A tyrosine, set on a strand near a methionine and a phenylalanine, marks this site on the thiamine biosynthesis protein ThiS from Planctomycetaceae. The binder is a nanobody, numbered sequentially rather than by an antibody scheme. Nothing here is measured: all structures and outcomes are predicted.

Target: MPRVCFTPNLQKLIEIHEYSVQGETVAAALDEVFARQPELRSYILDDQKRLRRHINIFLDGELARGTEPLKTPVGMDTEIYVMQALSGG

Starting nanobody: QVQLVESGGGLVQPGGRLRLSCAASGFTFKIMQTQWYRQSPGTERELVAAIVSGSDRTDYGDSVKGRFTISRDNAKTTVYLEMNSLKPEDTATYYCSAIARTDEYWGRGTQVTVSS

Modelled complex:
Amino acid sequence: MPRVCFTPNLQKLIEIHEYSVQGETVAAALDEVFARQPELRSYILDDQKRLRRHINIFLDGELARGTEPLKTPVGMDTEIYVMQALSGG
Amino acid sequence: QVQLVESGGGLVQPGGRLRLSCAASGFTFKIMQTQWYRQSPGTERELVAAIVSGSDRTDYGDSVKGRFTISRDNAKTTVYLEMNSLKPEDTATYYCSAIARTDEYWGRGTQVTVSS
């Protein structure tokens, strides 16, 4: 199962920092996390359901690039890291 | 064994410049972000600059914008902080920090002193 993991600045918002989820894309994996922790949605996504500017997605240690990180395919062993890019804010 | 080692600190005159280095070693998984913090005695640590691995994304504390530049040399796994137009208020211990997977790693710090 793909896993969604949160980095230290986002860990302050939740008690559980790692989720085993279903989904074939980053978006689908995150939707399962949001079903369990709805308050995270507004920290990760804007009102148009796009990734917020200060949020980066890493897949197995590599930054997901481009204008559509949420559409990136994920496999059964993919580790999805959701990072608040800068800590000051 | 994972290590972050800072170097390049020292004593400098006001208006001077220094370049700090943060060398990373022993990481078996990729570093996702590297940052510089500083702390003076009796104060909380403050974010100075950060750089995201795999991109040109950087950010700076308000007090250092326009004077400091963070950069990365991927060939040497080293992150730099170029400090220009130094002021006595920049006197602090400067710490390198890295985020990898779900953890944050810290160096021991390097002292920067700006004084006549």
């Amino acid at each position: 199962m793909p896993r969604v993991c949160f980095t230290p600045n986002l860990q302050k918002l939740i008690e559980i920092h790692e989720y085993s989820v279903q989904g074939e894309t980053v978006a689908a994996a995150l939707d399962e996390v949001f079903a369990r922790q709805p308050e995270l949605r507004s920290y990760i996504l804007d009102d148009q359901k796009r990734l917020r500017r200060h949020i980066n997605i890493f897949l197995d240690g590599e930054l997901a690039r481009g204008t559509e990180p949420l559409k990136t395919p994920v496999g059964m062993d993919t580790e999805i890291y959701v990072m608040q890019a800068l800590s000051g804010g | 064994q994972v290590q972050l080692v800072e170097s390049g600190g020292g004593l400098v005159q006001p208006g001077g410049r220094l370049r700090l280095s943060c060398a990373a070693s022993g990481f078996t998984f990729k570093i996702m972000q590297t940052q510089w913090y500083r702390q003076s005695p009796g104060t909380e640590r403050e974010l100075v600059a950060a750089i995201v691995s795999g991109s040109d994304r950087t950010d700076y504390g308000d007090s250092v914008k326009g004077r400091f530049t963070i950069s990365r040399d991927n060939a040497k796994t080293t992150v730099y902080l170029e400090m220009n137009s130094l002021k006595p208020e920049d006197t602090a211990t400067y710490y390198c920090s890295a985020i990898a997977r779900t953890d944050e790693y810290w160096g021991r710090g390097t002292q920067v002193t700006v004084s006549s």

Initially, the binder's CDR1 lies against target Phe58, Tyr81 and Met83, CDR2 reaches Arg65 and Leu86, and CDR3 meets Thr7 and Gln11. Each mutant carries binder substitutions made in the incumbent, the best design so far.

Does T102H+D103E affect how the nanobody binds?

Result: It seems to: predicted binding weakens. In CDR3, His102 keeps threonine's backbone hydrogen bond to target Gln11 but loses its packing on Tyr81, a plausible cost. Position 103 still only grazes target Pro8, and a new salt bridge from binder Arg101 to target Glu79 apparently cannot compensate.

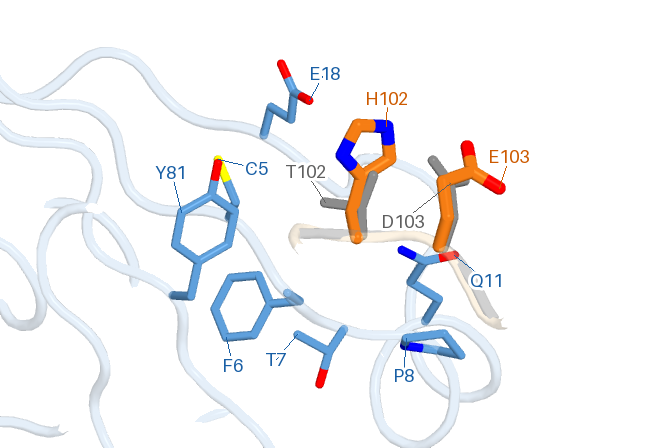
T102H+D103E near target Pro8, Gln11 and Tyr81, with old side chains gray, new ones orange and target residues blue. Here and below, any dashes link polar atoms that lie close in one sampled model; the description keeps to bonds found in a majority of the models.

Would V52P+G54T help or hurt the interaction?

Result: Hurt, badly, by prediction. In CDR2, Val52 rests on target Met83 and the Gly54 backbone hydrogen-bonds to target Arg65. The mutant cannot be placed reliably; either substitution might restrict the loop's backbone.

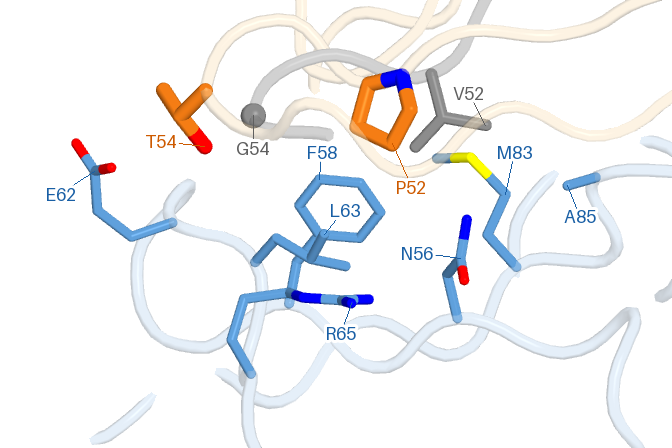
V52P+G54T near target Phe58, Arg65 and Met83.

Where does S55W+I99F land relative to the incumbent?

Result: Below it, as computed. Binder Ser55 in CDR2 skims target Leu63 and Arg65, while Ile99 in CDR3 contacts target Thr7. The aromatic replacements may be too bulky, but no dependable complex emerges to show it.

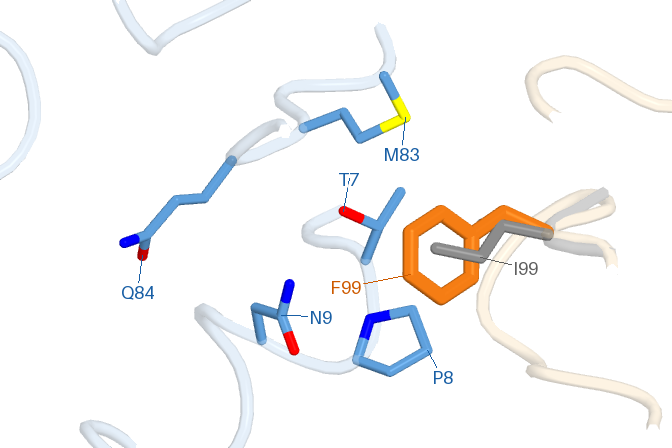
I99F near target Thr7, Pro8 and Met83.

Does I99M+T102Y alter binding?

Result: Apparently: modelled binding weakens sharply. The original CDR3 residues, both beta-branched, sit against target Thr7 and Tyr81. Longer replacements may fit poorly, though their placement is uncertain.

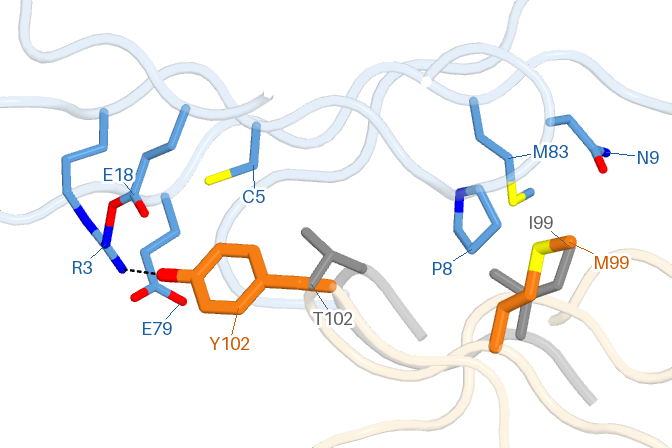
I99M+T102Y near target Cys5, Pro8 and Met83.

Would S55T+R57Q help or hurt?

Result: Neither, really, in the prediction, so the incumbent stays. In CDR2, Thr55 gains packing on target Leu63. Binder Gln57 keeps the hydrogen bond to target Asn56 but drops arginine's bond to the Arg53 backbone. Gain and loss may cancel.

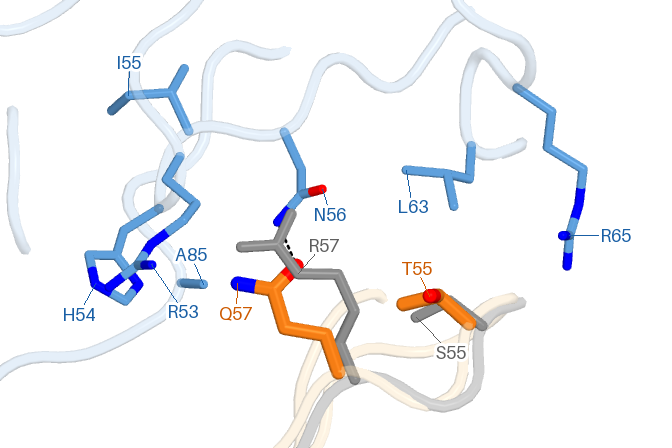
S55T+R57Q near target Arg53, Asn56 and Leu63.

Where does K30R+V52F stand against the incumbent?

Result: Below it in predicted binding. Lys30 in CDR1 forms a salt bridge with target Glu62. Arginine preserves the charge, whereas binder Phe52 could crowd target Met83, but without a trustworthy structure neither can be blamed.

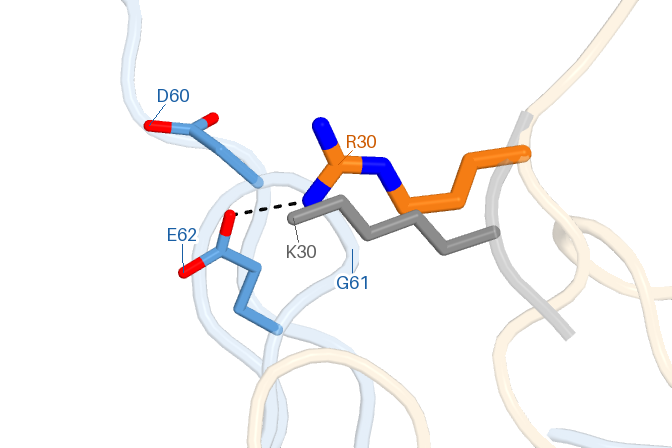
K30R near target Gly61 and Glu62.

Does M32F+D103N make a difference to binding?

Result: It seems to: predicted binding improves, and both substitutions are carried forward. In CDR1, Phe32 keeps methionine's contacts with target Phe58 and Tyr81 and adds Thr7 and Gly61. Binder Asn103 remains marginal at target Pro8, and binder Lys30 loses packing on target Glu62. A ring suiting this aromatic patch is the likelier explanation, though it is not tested alone.

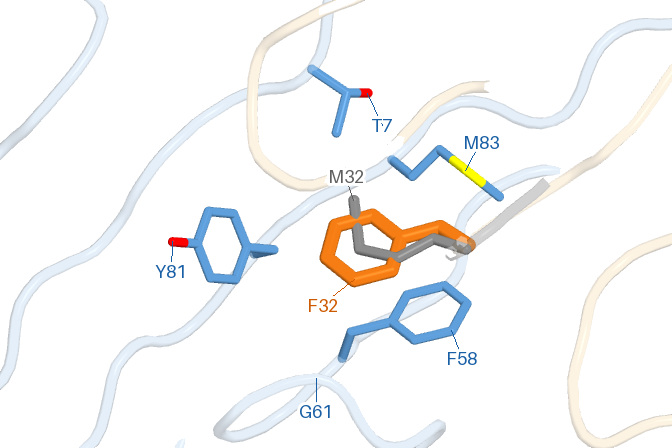
M32F near target Thr7, Phe58, Gly61 and Tyr81.

Would G54R+T102I strengthen or weaken the interaction?

Result: Weaken it greatly, as modelled. Both positions keep their backbone bonds, to target Arg65 and Gln11, and binder Lys30 shifts its packing from target Gly61 to Glu62. These contacts do not explain the drop; losing glycine's flexibility might.

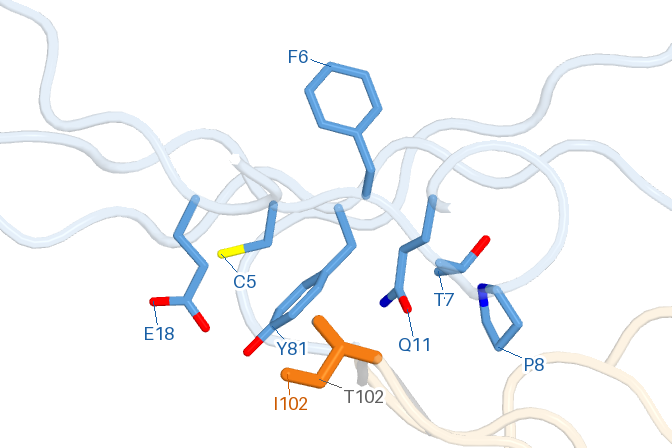
T102I near target Gln11 and Tyr81.

How does F32W+N103Q compare with the incumbent?

Result: It is predicted far below, with no reliable placement. Binder Phe32 fits among target Thr7, Phe58, Gly61 and Tyr81, where tryptophan may be too large. Binder Asn103 hardly participates, although its replacement could also matter.

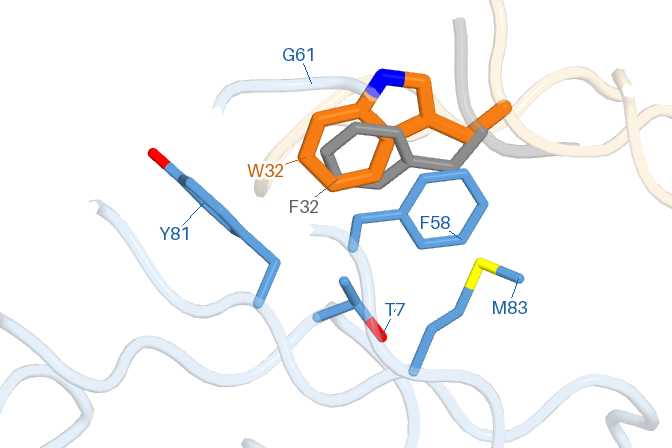
F32W near target Phe58, Tyr81 and Met83.

Does R57E+T102I change how the nanobody binds?

Result: Apparently: computed binding improves, making this the incumbent. Binder Glu57 trades arginine's hydrogen bonds to target Arg53 and Asn56 for packing on Leu86. Binder Ile102 retains threonine's contacts while offering target Tyr81 a more hydrophobic partner. The target's tail also engages: binder Gln35 packs against Gly88 and hydrogen-bonds to its backbone, and binder Ile99 reaches Gly89. Neither substitution is isolated, but G54R now looks the likelier liability in G54R+T102I.

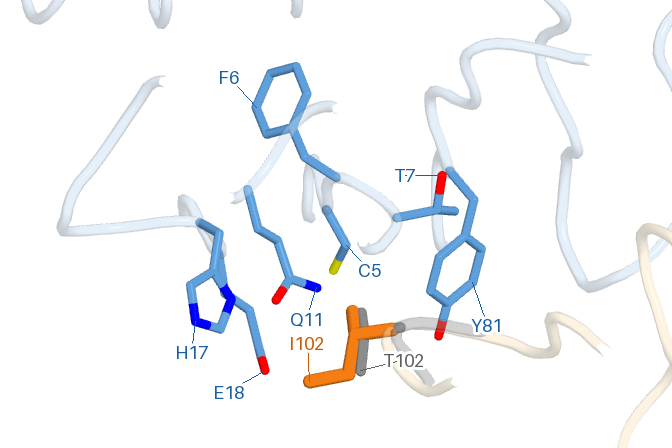
T102I near target Cys5, Gln11 and Tyr81.

Would K30R+Q35L help or hurt?

Result: Hurt, heavily, according to the prediction. In CDR1, Arg30 preserves the salt bridge to target Glu62. Binder Leu35, whose side chain cannot hydrogen-bond, leaves target Gly88 for Leu86. Binder Ala50 and Asp59 lose that leucine and Ile99 loses target Gly89, suggesting a disturbed tail.

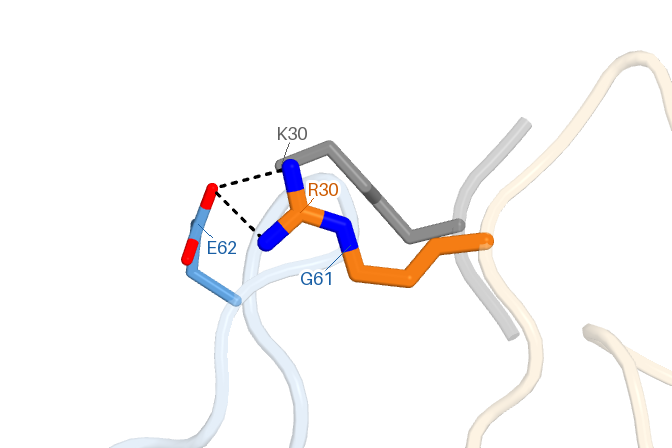
K30R beside target Gly61 and Glu62.

Where does F32V+Q35H land?

Result: Far below the incumbent, as computed, and its position on the target is unresolved. Valine probably cannot span the patch covered by binder Phe32, which now includes target Met83, and histidine may miss glutamine's bond to target Gly88.

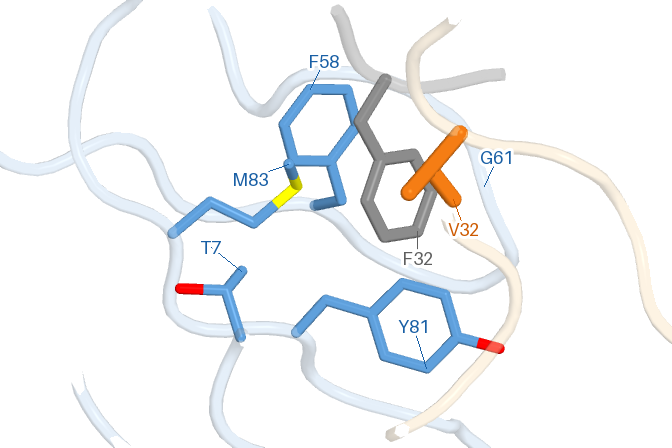
F32V near target Phe58, Tyr81 and Met83.

Does I99A+I102L affect binding?

Result: It seems to: predicted binding falls steeply, leaving no credible complex. Alanine would remove most of the side chain touching target Thr7, Pro8, Met83 and Gly89. Leucine's different branching might also suit target Tyr81 less well.

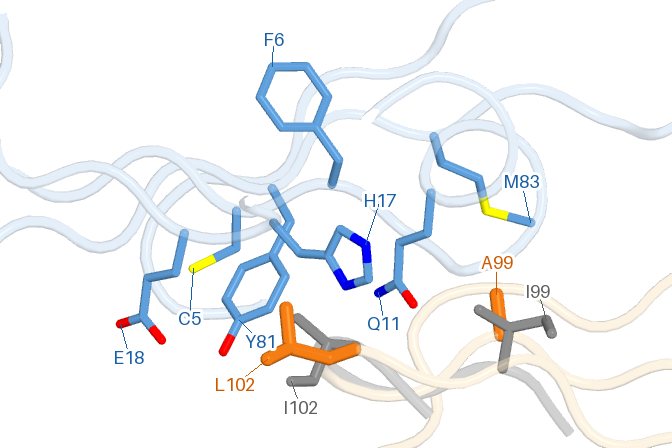
I99A+I102L near target Gln11, Tyr81 and Met83.

Would V52I+E57K be a help or a hindrance?

Result: A hindrance, by prediction. Binder Ile52 keeps target Leu86 but exchanges Met83 for Ala85. Binder Lys57 only brushes target Arg53, Asn56 and Leu86, and the binder's Gln35 releases target Gly88. Looser packing and a positive charge near target Arg53 could both contribute.

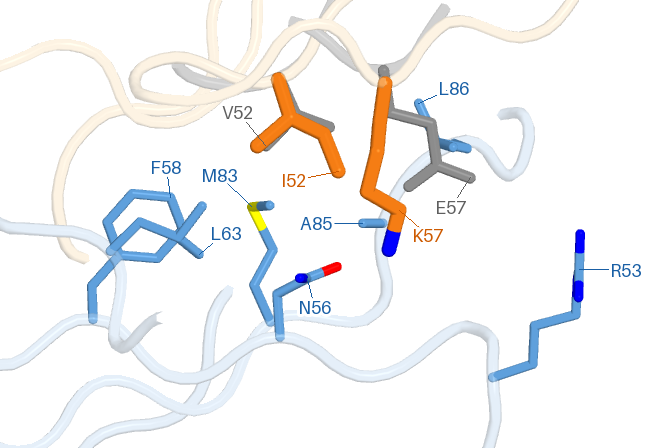
V52I+E57K near target Arg53, Met83, Ala85 and Leu86.

Where does G54D+N103T rank beside the incumbent?

Result: Far below it, as modelled. Binder Asp54 keeps the backbone bond to target Arg65 and adds packing on Leu63, but approaches Glu62, where like charges probably repel. Contacts with target Gly88 and Gly89 disappear, while binder Thr103 stays peripheral.

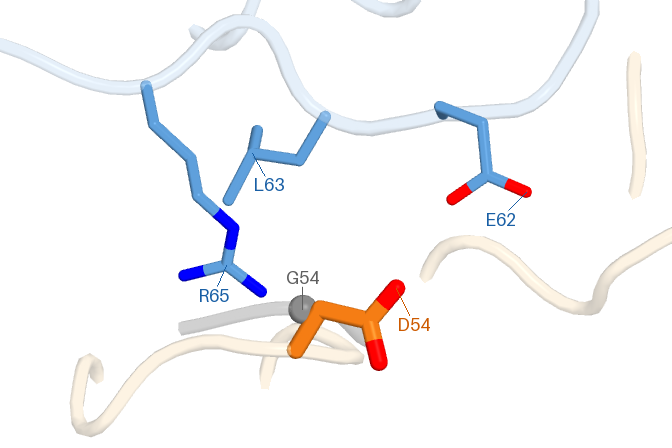
G54D near target Glu62, Leu63 and Arg65.

Does F32M+V52T influence binding?

Result: Apparently: expected binding is much weaker. Binder Met32 holds only target Phe58 and Tyr81, and the binder's polar Thr52 leaves target Met83 and Leu86 for Phe58. Binder Gln33 and Gln35 lose their bonds to the tail backbone. New salt bridges from binder Arg101 to target Glu18 and Glu79 seem a poor exchange.

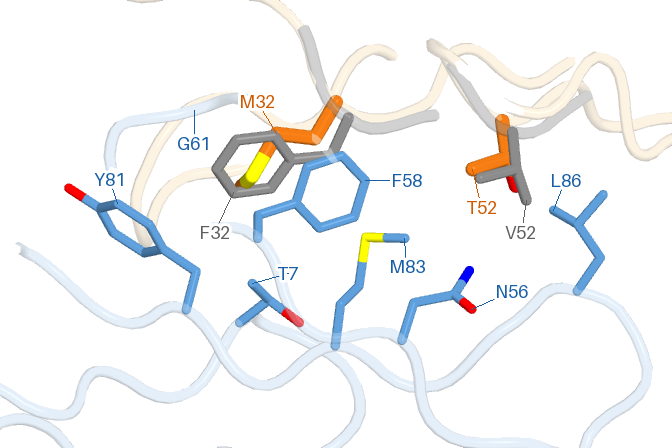
F32M+V52T near target Phe58, Tyr81, Met83 and Leu86.

Where does G54S+I99M sit relative to the incumbent?

Result: Far below it, by prediction, with no dependable structure to inspect. Even serine may restrict the backbone where binder Gly54 meets target Arg65, and flexible methionine may not reproduce isoleucine's compact fit against target Thr7, Pro8 and Met83. Either could be responsible.

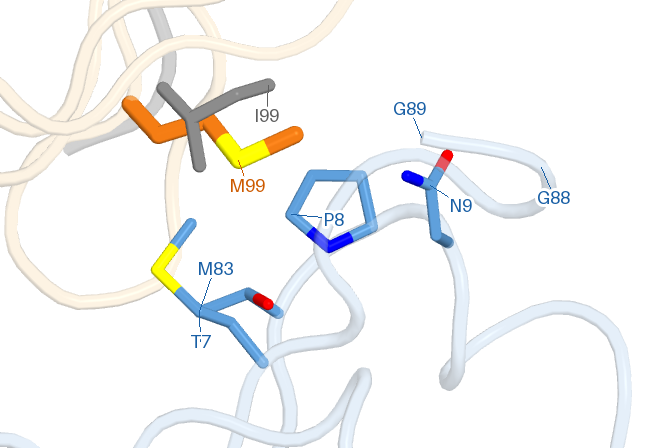
I99M near target Thr7, Pro8, Met83 and Gly89.

Would V52T+E57G help or hurt?

Result: Hurt, severely, in the computation. Binder Thr52 again moves to target Phe58, binder Gly57 makes no lasting contact, and the hydrogen bonds to target Leu86 and Gly88 vanish, as in F32M+V52T. Seeing this with binder Phe32 intact points toward V52T, without clearing E57G.

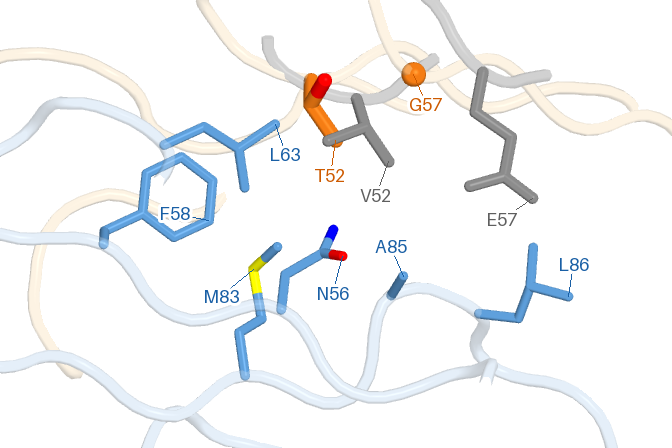
V52T+E57G near target Phe58, Met83 and Leu86.

Does Q33L+E104Q affect how the nanobody binds?

Result: It seems to: predicted binding weakens greatly, and the mutant's placement is uncertain. Binder Gln33 lies against target Met83 and Ala85 and hydrogen-bonds to the Leu86 backbone, which a leucine side chain cannot do. Glu104 in CDR3 only skirts target Pro8 and Gly88, so Q33L is the likelier cause, though unproven.

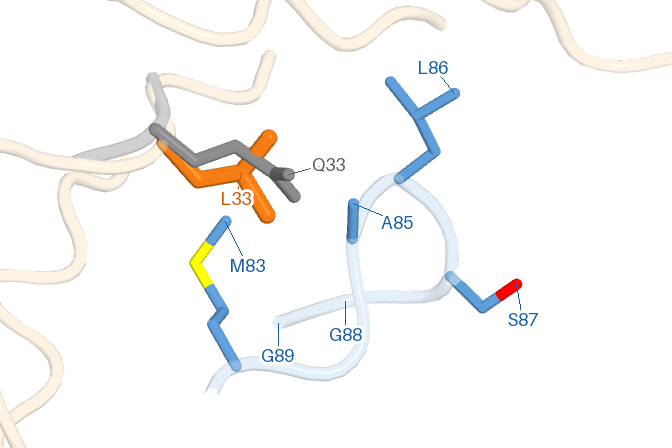
Q33L, laid onto the incumbent's pose, near target Met83, Ala85 and Leu86.

The best design overall carries M32F+R57E+T102I+D103N. It is predicted to bind far better than the starting nanobody, and its interface is modelled with confidence.

Final nanobody: QVQLVESGGGLVQPGGRLRLSCAASGFTFKIFQTQWYRQSPGTERELVAAIVSGSDETDYGDSVKGRFTISRDNAKTTVYLEMNSLKPEDTATYYCSAIARINEYWGRGTQVTVSS

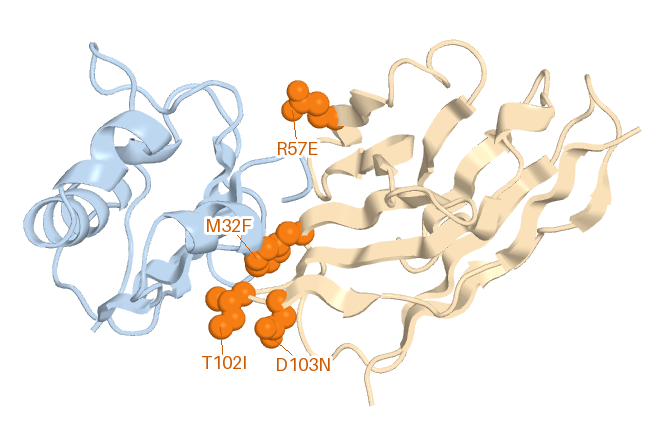
The whole final complex, with the target pale blue, the binder pale orange and side chains that differ from the start as orange spheres.

The predictions favor hydrophobic side chains of closely matched size over target Phe58, Tyr81 and Met83. On the binder, that means phenylalanine at 32, valine at 52 and isoleucine at 99 and 102. Mutants carrying larger, smaller or differently branched replacements for these residues fare worse, although paired substitutions leave each individual preference an inference.

Around that core, the predictions favor holding the target's tail: binder Gln33 and Gln35 hydrogen-bond to its backbone, while binder Ala50, Glu57 and Asp59 lie against target Leu86. They also favor keeping binder Lys30 opposite target Glu62, and binder Gly54 beside target Arg65. They argue against adding a side chain at binder position 54, replacing either glutamine with leucine, or giving up core packing in exchange for extra salt bridges.